# A nanobody against the ribonuclease P protein component

The nanobody covers a surface of helices, strands and loops where arginines lie among hydrophobic side chains. The target is the protein component of ribonuclease P from Actinomycetota.

Target sequence: MLAAINRLTSREDFARVTRSPIRSTTKSLVGYLSKEPNLISPKVGFVVSRAIGGSVIRHRVTRQLRHASKSSLHILPPQSMVVIRATKHEQNVHNEIPRLFTALNEKAGR

Starting nanobody: EVQLVESGGGVVQPGRSLRLSCAASGFDLYDYFMHWVRQAPGKGLEWIGNIWFFGFAEYNPSLKSLVTISRDDSTNTLYLQMNSLRAEDTAIYYCARSFFGASINSFDYWGKGTLVTVSS

Predicted structure:
């Protein structure tokens, strides 16, 4: 599970991150990244589309994304906040997260 | 088919309040950023604000004290509450949708607009 210190929870922070021009898309995910100079470790938040399914399915997708994000946190800049929007129900979301984070990190350095 | 239909415009006296509605069909409002934009006669577009997941709204700082954006997910309807209306608030008011939420150039669907005239 993604540790509590790495979870984005504030509505204001979600709003700020989703306004960022640093963003990337995979088959089923959209990612936004905001540089945050006061952080010591990255924070990740999730928005799961209602188009994916009912609440049980969306809860399961959120757990899958949290688990996959934990495994790939090292890819992100430590001083960053990321919001991940899930737009499709895909069995292989674990494979998309490392690619998404890599693309976000690359755009953040340019 | 994605459609956005504004209603509630008309002639209103200065100092009064008005609530505009935007009925959305073909998509769930919850999944998108929804915006209000206005265009006064002879002027460019002015962004009023948006609302997105969890019902969090952001506003143009110059208008923040005068407007409130809300939505009703059960009726798939977006609202704009405007208070203390002035003649300079006379405009066509549009609702619009975006996936990314950032730039007016990223708005992919617009309503036809509803005219608000503030006149004594």
């Amino acid at each position: 599970m993604l540790a509590a210190i790495n979870r984005l929870t504030s509505r204001e922070d979600f709003a700020r991150v989703t306004r960022s021009p640093i963003r990337s898309t995979t088959k089923s995910l959209v990612g936004y990244l905001s540089k945050e100079p006061n952080l010591i470790s990255p924070k990740v938040g999730f928005v799961v589309s209602r188009a994916i399914g009912g609440s049980v399915i969306r809860h399961r997708v959120t757990r899958q994304l949290r688990h996959a994000s934990k495994s790939s946190l090292h890819i992100l800049p430590p001083q960053s906040m990321v919001v991940i929007r899930a737009t499709k129900h895909e069995q292989n979301v674990h494979n998309e997260i490392p690619r998404l984070f890599t693309a976000l990190n690359e755009k953040a350095g340019r | 088919e994605v459609q956005l239909v504004e209603s509630g415009g008309g002639v209103v006296q200065p100092g009064r309040s008005l609530r505009l509605s935007c009925a959305a069909s073909g998509f769930d409002l919850y999944d998108y950023f929804m915006h209000w934009v206005r265009q006064a006669p002879g002027k460019g577009l002015e962004w009023i604000g948006n609302i997105w997941f969890f019902g969090f709204a952001e506003y143009n700082p110059s208008l923040k004290s005068l407007v409130t954006i809300s939505r009703d997910d059960s009726t798939n309807t977006l609202y704009l509450q405007m208070n203390s209306l002035r003649a300079e608030d006379t405009a066509i008011y549009y609702c619009a949708r975006s996936f990314f939420g950032a730039s007016i150039n990223s708005f992919d669907y617009w309503g036809k607009g509803t005219l608000v005239t503030v006149s004594s």

All structures and outcomes here come from computation, and none from experiment. Numbering is sequential along each chain and follows no antibody scheme.

## Alanine for Glu58, glycine for Ala102

Relative to the parent sequence, our best design at any given point, alanine in place of Glu58 with glycine in place of Ala102 seems to leave predicted complex formation about the same. Position 58 gives up a salt bridge to the target's Arg19, while Gly102 only grazes its Arg23. Neither change is kept.

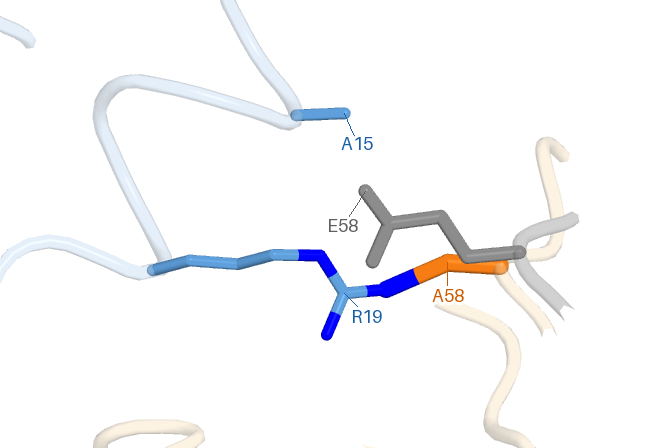
Alanine (orange) replaces Glu58 (gray) near the target's Ala15 and Arg19 (blue). Dashes in these pictures mark polar contacts in a single prediction; the text goes by what most predictions agree on, which may be fewer bonds.

## Arginine for Trp52

According to the prediction, arginine in place of Trp52 makes the binder worse at holding the target. The tryptophan, in CDR2, rests on the target's Phe14 and Ala15, whereas the mutant cannot be placed reliably. A positive charge probably suits this arginine-rich helix poorly.

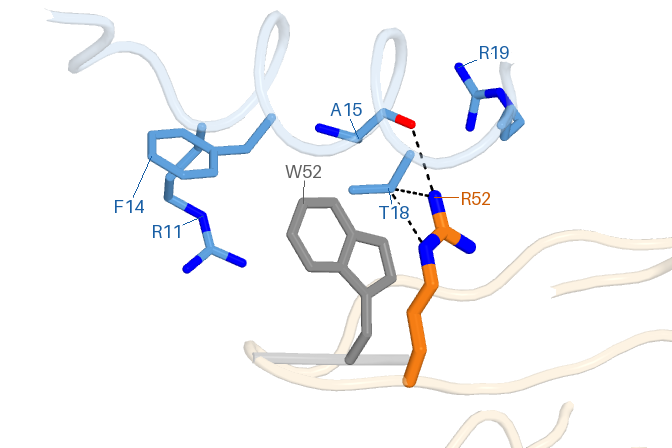
Arginine replaces Trp52 beside the target's Arg11, Phe14, Ala15, Thr18 and Arg19.

## Glutamine for Glu58, aspartate for Phe99

Glutamine in place of Glu58 with aspartate in place of Phe99 is predicted to be detrimental to binding. The changes remove a charge paired with the target's Arg19 and a CDR3 ring lying against its Val30, Arg85 and Thr87. No dependable pose emerges, but since losing Glu58 is tolerated earlier, I suspect the ring.

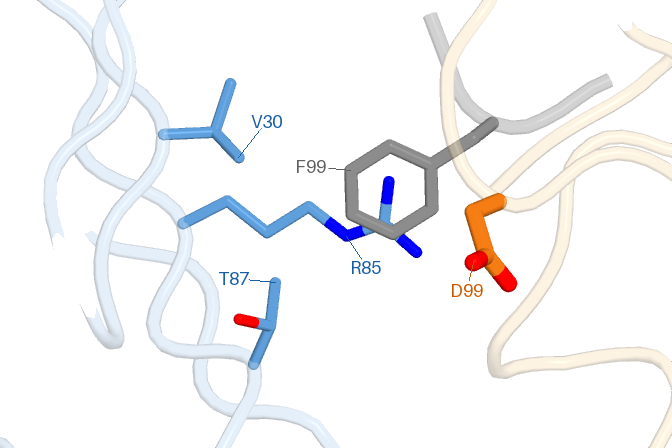
Aspartate replaces Phe99 near the target's Val30, Arg85 and Thr87.

## Lysine for Ala57, isoleucine for Phe107

Lysine in place of Ala57 with isoleucine in place of Phe107 seems, in the model, to favor complex formation strongly. Neither position holds a steady target contact before or after. Elsewhere, Trp52 and Phe53 gain packing against the target's Thr18, and Phe54 against its Ala15, while Phe99 leaves its Val30 and Phe100 its Arg23. The loops may be settling differently, though neither change can take sole credit. This mutant becomes the parent sequence.

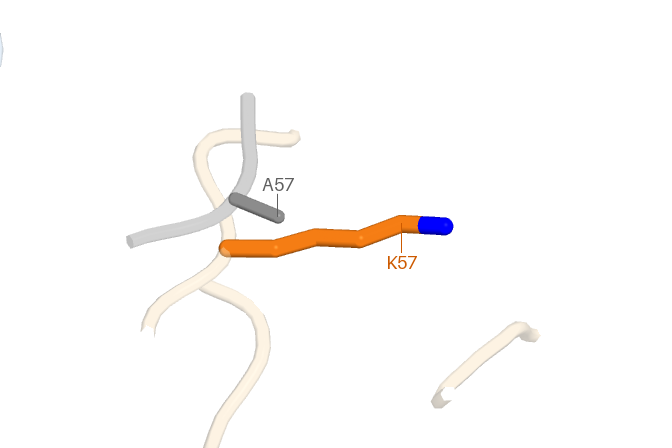
Lysine replaces Ala57, with no target residue near enough to draw.

## Tryptophan for Asp31

Tryptophan in place of Asp31 is predicted to make the binder far worse at holding the target. This CDR1 aspartate hydrogen-bonds to the target's Ser49 and the backbone of its Arg50 and Ala51, with a further backbone bond to its Arg85. A bulky indole probably cannot reproduce that network, and the mutant's placement is uncertain.

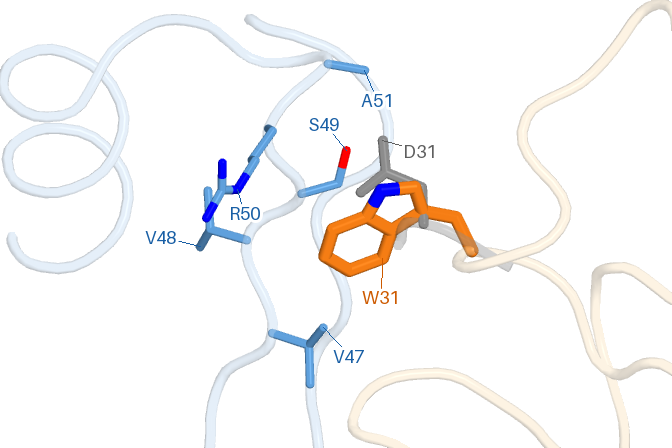
Tryptophan replaces Asp31 beside the target's Val47 through Ala51.

## Tyrosine for Phe33

Applied to this binder, tyrosine in place of Phe33 is predicted to harm binding. Phenylalanine sits against the target's Thr18, but tyrosine only brushes that residue and the target's Tyr32. The binder's Trp52, Phe53 and Phe54 also lose their packing on that threonine, suggesting that the added hydroxyl disturbs the whole cluster.

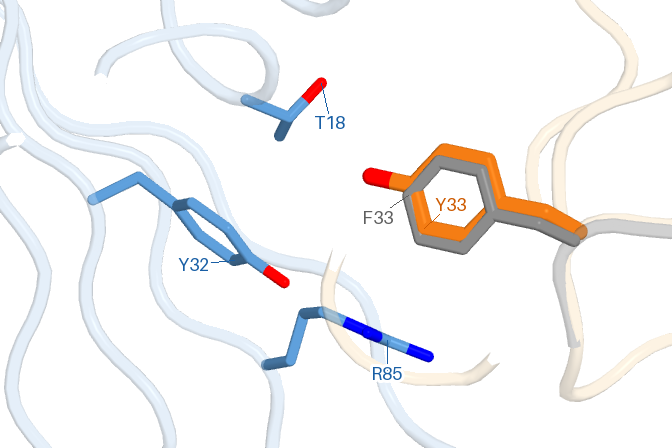
Tyrosine replaces Phe33 near the target's Thr18, Tyr32 and Arg85.

## Leucine for Phe53, glutamate for Phe99

Relative to the parent sequence, leucine in place of Phe53 with glutamate in place of Phe99 strongly disfavors the modelled complex. Position 53 moves from the target's Thr18, Val47 and Arg85 to its Phe14 and Val47. Glu99 keeps the backbone hydrogen bond to the target's Arg85 but loses the ring's packing there and on its Thr87. CDR2 trades other contacts, and the framework's Asp73 loses its salt bridge to the target's Arg50. Either change could be responsible.

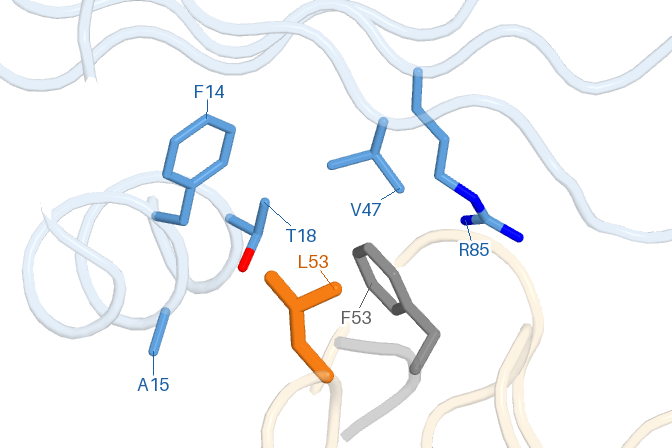
Leucine replaces Phe53 among the target's Phe14, Ala15, Thr18, Val47 and Arg85.

## Tryptophan for Phe54

According to the prediction, tryptophan in place of Phe54 makes the binder no better or worse at holding the target. The larger ring still covers the target's Phe14, Ala15 and Thr18, exchanging its Arg11 for Val47, while the binder's Asp31 loses part of its network. Phenylalanine stays.

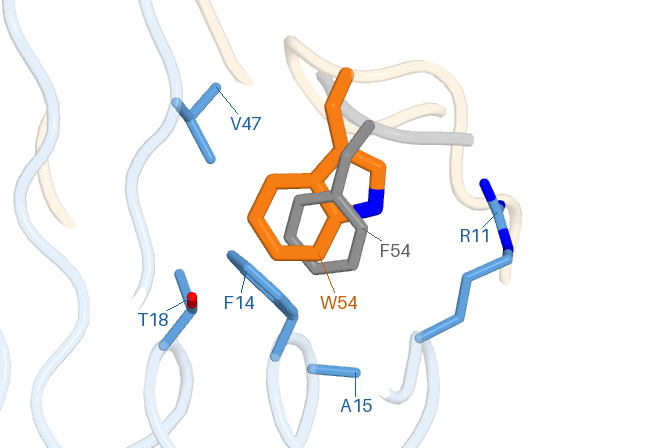
Tryptophan replaces Phe54 beside the target's Arg11, Phe14, Ala15, Thr18 and Val47.

## Glutamate for Phe53, glutamine for Phe100

Glutamate in place of Phe53 with glutamine in place of Phe100 is predicted to be very detrimental to binding. In the parent sequence, Phe53 reaches the target's Val47 and Phe100 covers its Thr25 and Val30. Polar side chains are probably poor partners for these valines, though the mutant yields no trustworthy structure to check.

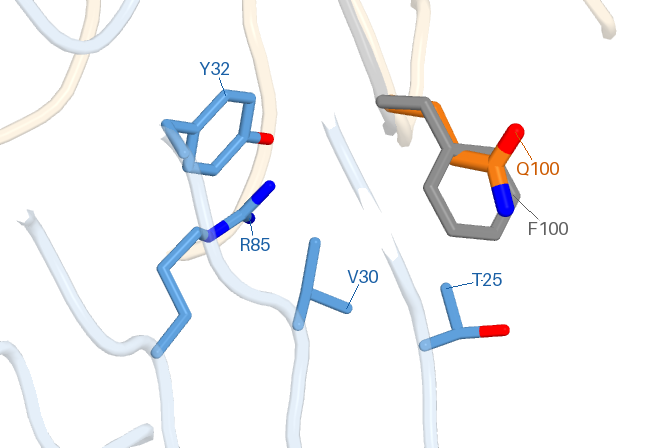
Glutamine replaces Phe100, overlaid on the earlier pose, near the target's Thr25, Val30, Tyr32 and Arg85.

## Glycine for Tyr30, leucine for Phe99

Glycine in place of Tyr30 with leucine in place of Phe99 seems to disfavor predicted complex formation sharply. Glycine has no side chain to lay against the target's Arg50. Leucine retains the backbone bond to the target's Arg85, but no longer packs against it or its Thr87. Flat rings may suit these arginines particularly well, although the two losses cannot be separated.

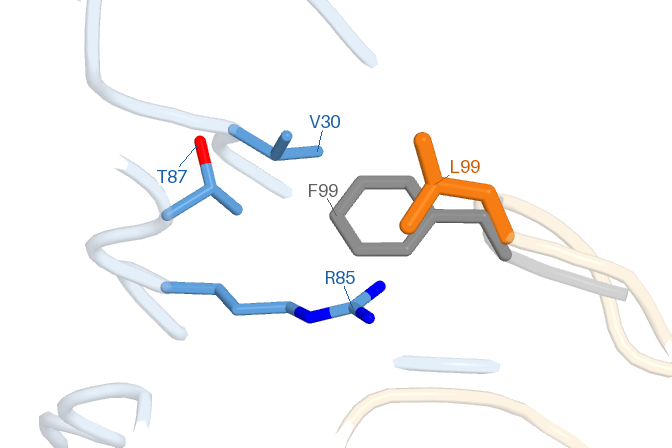
Leucine replaces Phe99 near the target's Val30, Arg85 and Thr87.

## Glutamine for Tyr30, serine for Phe53

With glutamine in place of Tyr30 and serine in place of Phe53, the binder is expected to hold the target far less well. One lost ring lies on the target's Arg50, the other on its Thr18, Val47 and Arg85. Smaller polar groups presumably cannot supply that packing, and the mutant's orientation is unresolved.

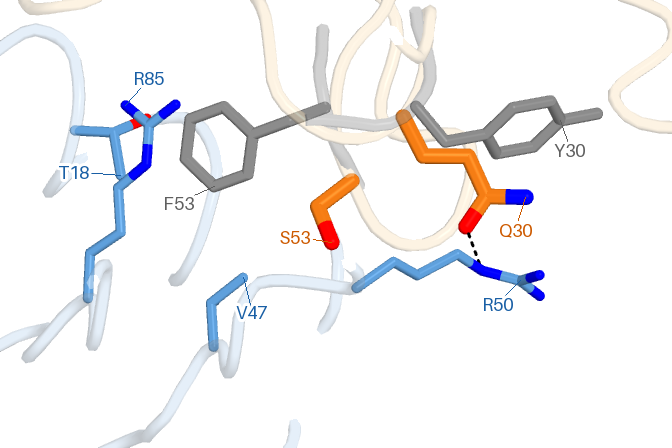
Serine replaces Phe53 and glutamine replaces Tyr30 near the target's Thr18, Val47, Arg50 and Arg85.

## Phenylalanine for Asp28, proline for Phe54

Phenylalanine in place of Asp28 with proline in place of Phe54 is predicted to damage binding severely. The mutant lacks both the acid that pairs with the target's Arg50 and the ring spanning its Arg11, Phe14, Ala15 and Thr18. Proline might also distort CDR2, but the model is too uncertain to tell.

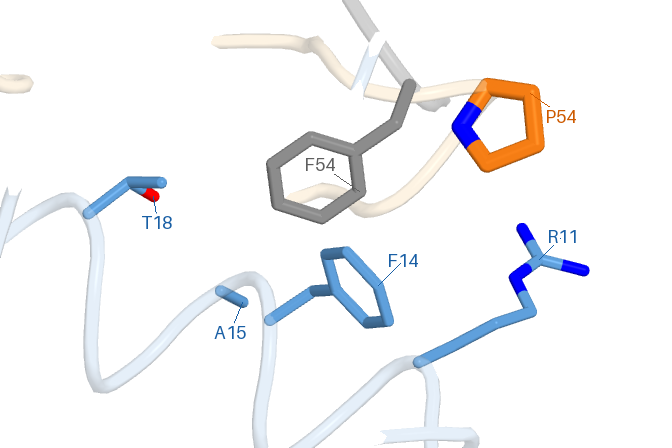
Proline replaces Phe54 beside the target's Arg11, Phe14, Ala15 and Thr18.

## Glutamate for Ser106

Relative to the parent sequence, glutamate in place of Ser106 seems to favor the computed complex. Serine makes no lasting target contact, whereas the longer, acidic side chain forms a salt bridge with the target's Arg23. That apparently outweighs Phe99 slipping off the target's Thr87, and the change is carried forward.

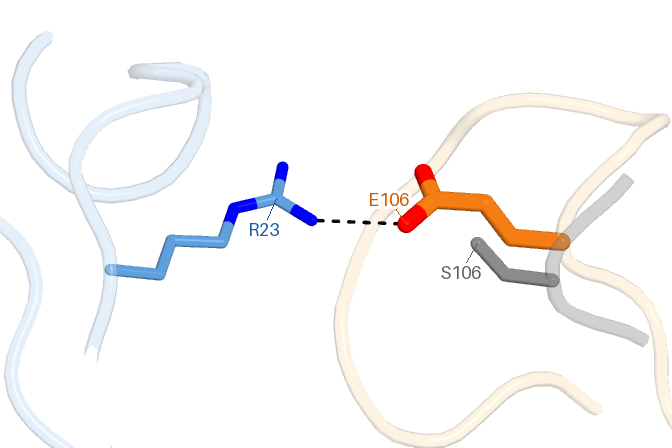
Glutamate replaces Ser106 beside the target's Arg23.

## Leucine for Phe53, serine for Phe56

According to the prediction, leucine in place of Phe53 with serine in place of Phe56 makes the binder better at holding the target. Leucine again settles on the target's Phe14 and Val47. Position 56 exchanges packing against the target's Arg11 and Ala15 for hydrogen bonds to its Arg19. The binder's Asn50 also bonds to that arginine, and Trp52 to the target's Thr18, although some packing along the helix is lost.

Both changes join the parent sequence. Leucine's presence here hints that Glu99 is the liability in the earlier pairing, but no mutant isolates it.

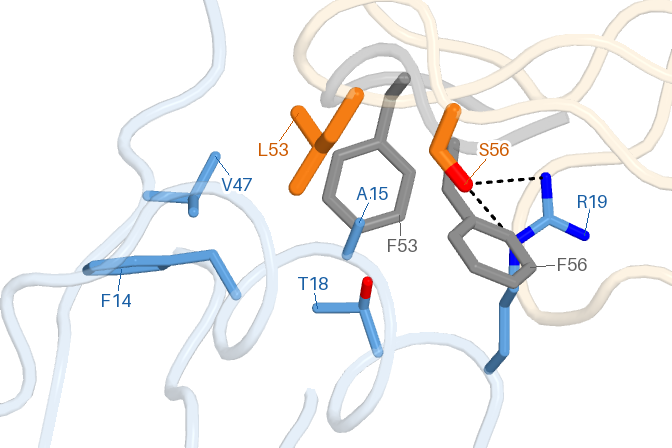
Leucine replaces Phe53 and serine replaces Phe56, with the old binder overlaid on the new pose, near the target's Phe14, Ala15, Thr18, Arg19 and Val47.

## Leucine for Phe33, arginine for Phe100

Leucine in place of Phe33 with arginine in place of Phe100 is predicted to be highly detrimental to binding. Phe33 now leans on the target's Arg19, which leucine scarcely reaches. Arg100 hydrogen-bonds to the target's Thr25, but gives up packing there and on its Val30, and brings positive charge close to its Arg23. Repulsion and lost packing plausibly both contribute.

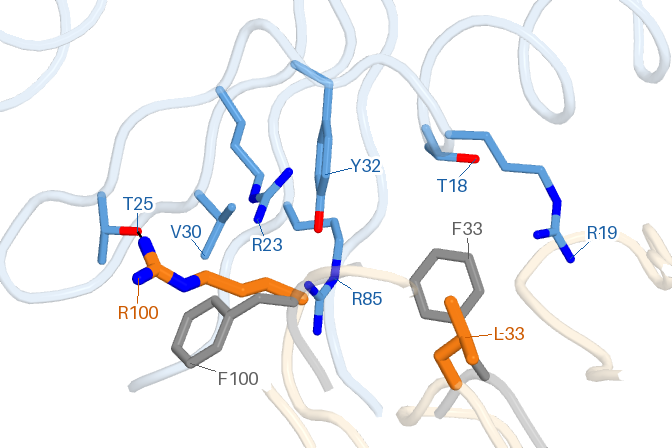
Arginine replaces Phe100 and leucine replaces Phe33 near the target's Arg19, Arg23, Thr25 and Val30.

## Serine for Trp52

Serine in place of Trp52 seems to disfavor complex formation in the model. The tryptophan hydrogen-bonds to the target's Thr18 and lies against its Thr18, Arg19 and Arg85, while serine merely skims Arg19. Since arginine also fares worse here, the indole's broad face probably matters.

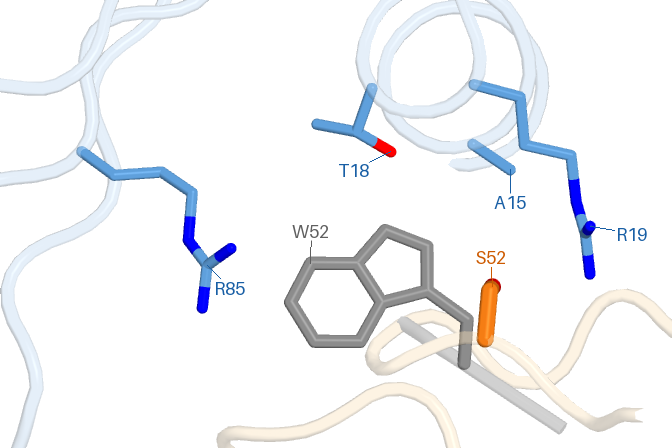
Serine replaces Trp52 near the target's Ala15, Thr18, Arg19 and Arg85.

## Tryptophan for Asp31, alanine for Leu53

Tryptophan in place of Asp31 with alanine in place of Leu53 makes the predicted hold on the target far worse. The changes remove the aspartate bonded to the target's Ser49 and Arg50 and the leucine against its Phe14 and Val47, leaving no convincing pose. Trp31 alone is very costly earlier, so alanine's share is unknown.

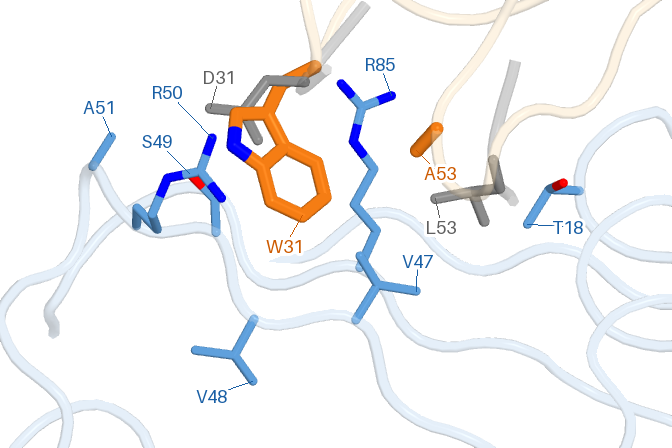
Tryptophan replaces Asp31 and alanine replaces Leu53 near the target's Val47, Ser49, Arg50 and Arg85.

## What this target wants from a binder

The best design carries Leu53, Ser56, Lys57, Glu106 and Ile107. It is predicted to bind far better than the starting nanobody, through a confidently modelled interface.

Final sequence: EVQLVESGGGVVQPGRSLRLSCAASGFDLYDYFMHWVRQAPGKGLEWIGNIWLFGSKEYNPSLKSLVTISRDDSTNTLYLQMNSLRAEDTAIYYCARSFFGASINEIDYWGKGTLVTVSS

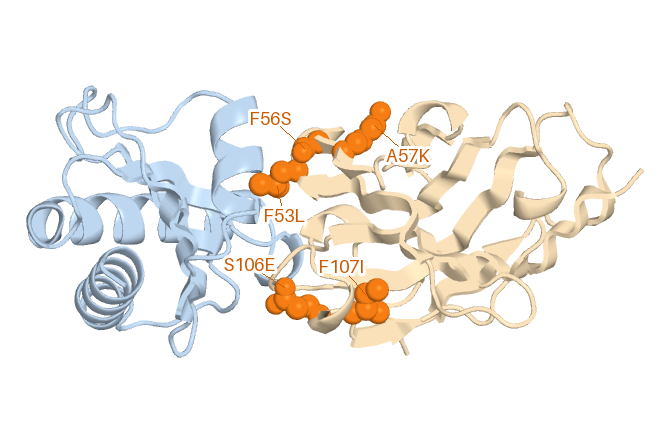
The final complex shows the target in pale blue, the binder in pale orange and the changed side chains as orange spheres.

The predictions favor hydrophobic packing bordered by acidic and polar groups. The packing comes from Trp52 on the target's Thr18, Arg19 and Arg85, leucine or phenylalanine at binder position 53 against its Val47, and an aromatic at 54 on its Phe14. The binder's Phe33 is preferred over tyrosine, and its Tyr30, Phe99 and Phe100 look worth keeping, though the evidence for those three comes from paired changes.

Around them, the predictions favor Asp31 at the target's Ser49, Glu106 at its Arg23 and, in company with Leu53, Ser56 at its Arg19. The binder's Asp28 and Asp73 pair with the target's Arg50, but not every salt bridge need count, as Glu58 suggests. The binder's Lys57 and Ile107 together bring a large predicted gain without steady target contacts. The predictions argue against bulk at binder position 31, arginine at 52 and probably 100, and stripping the packing side chains without gaining new contacts in return.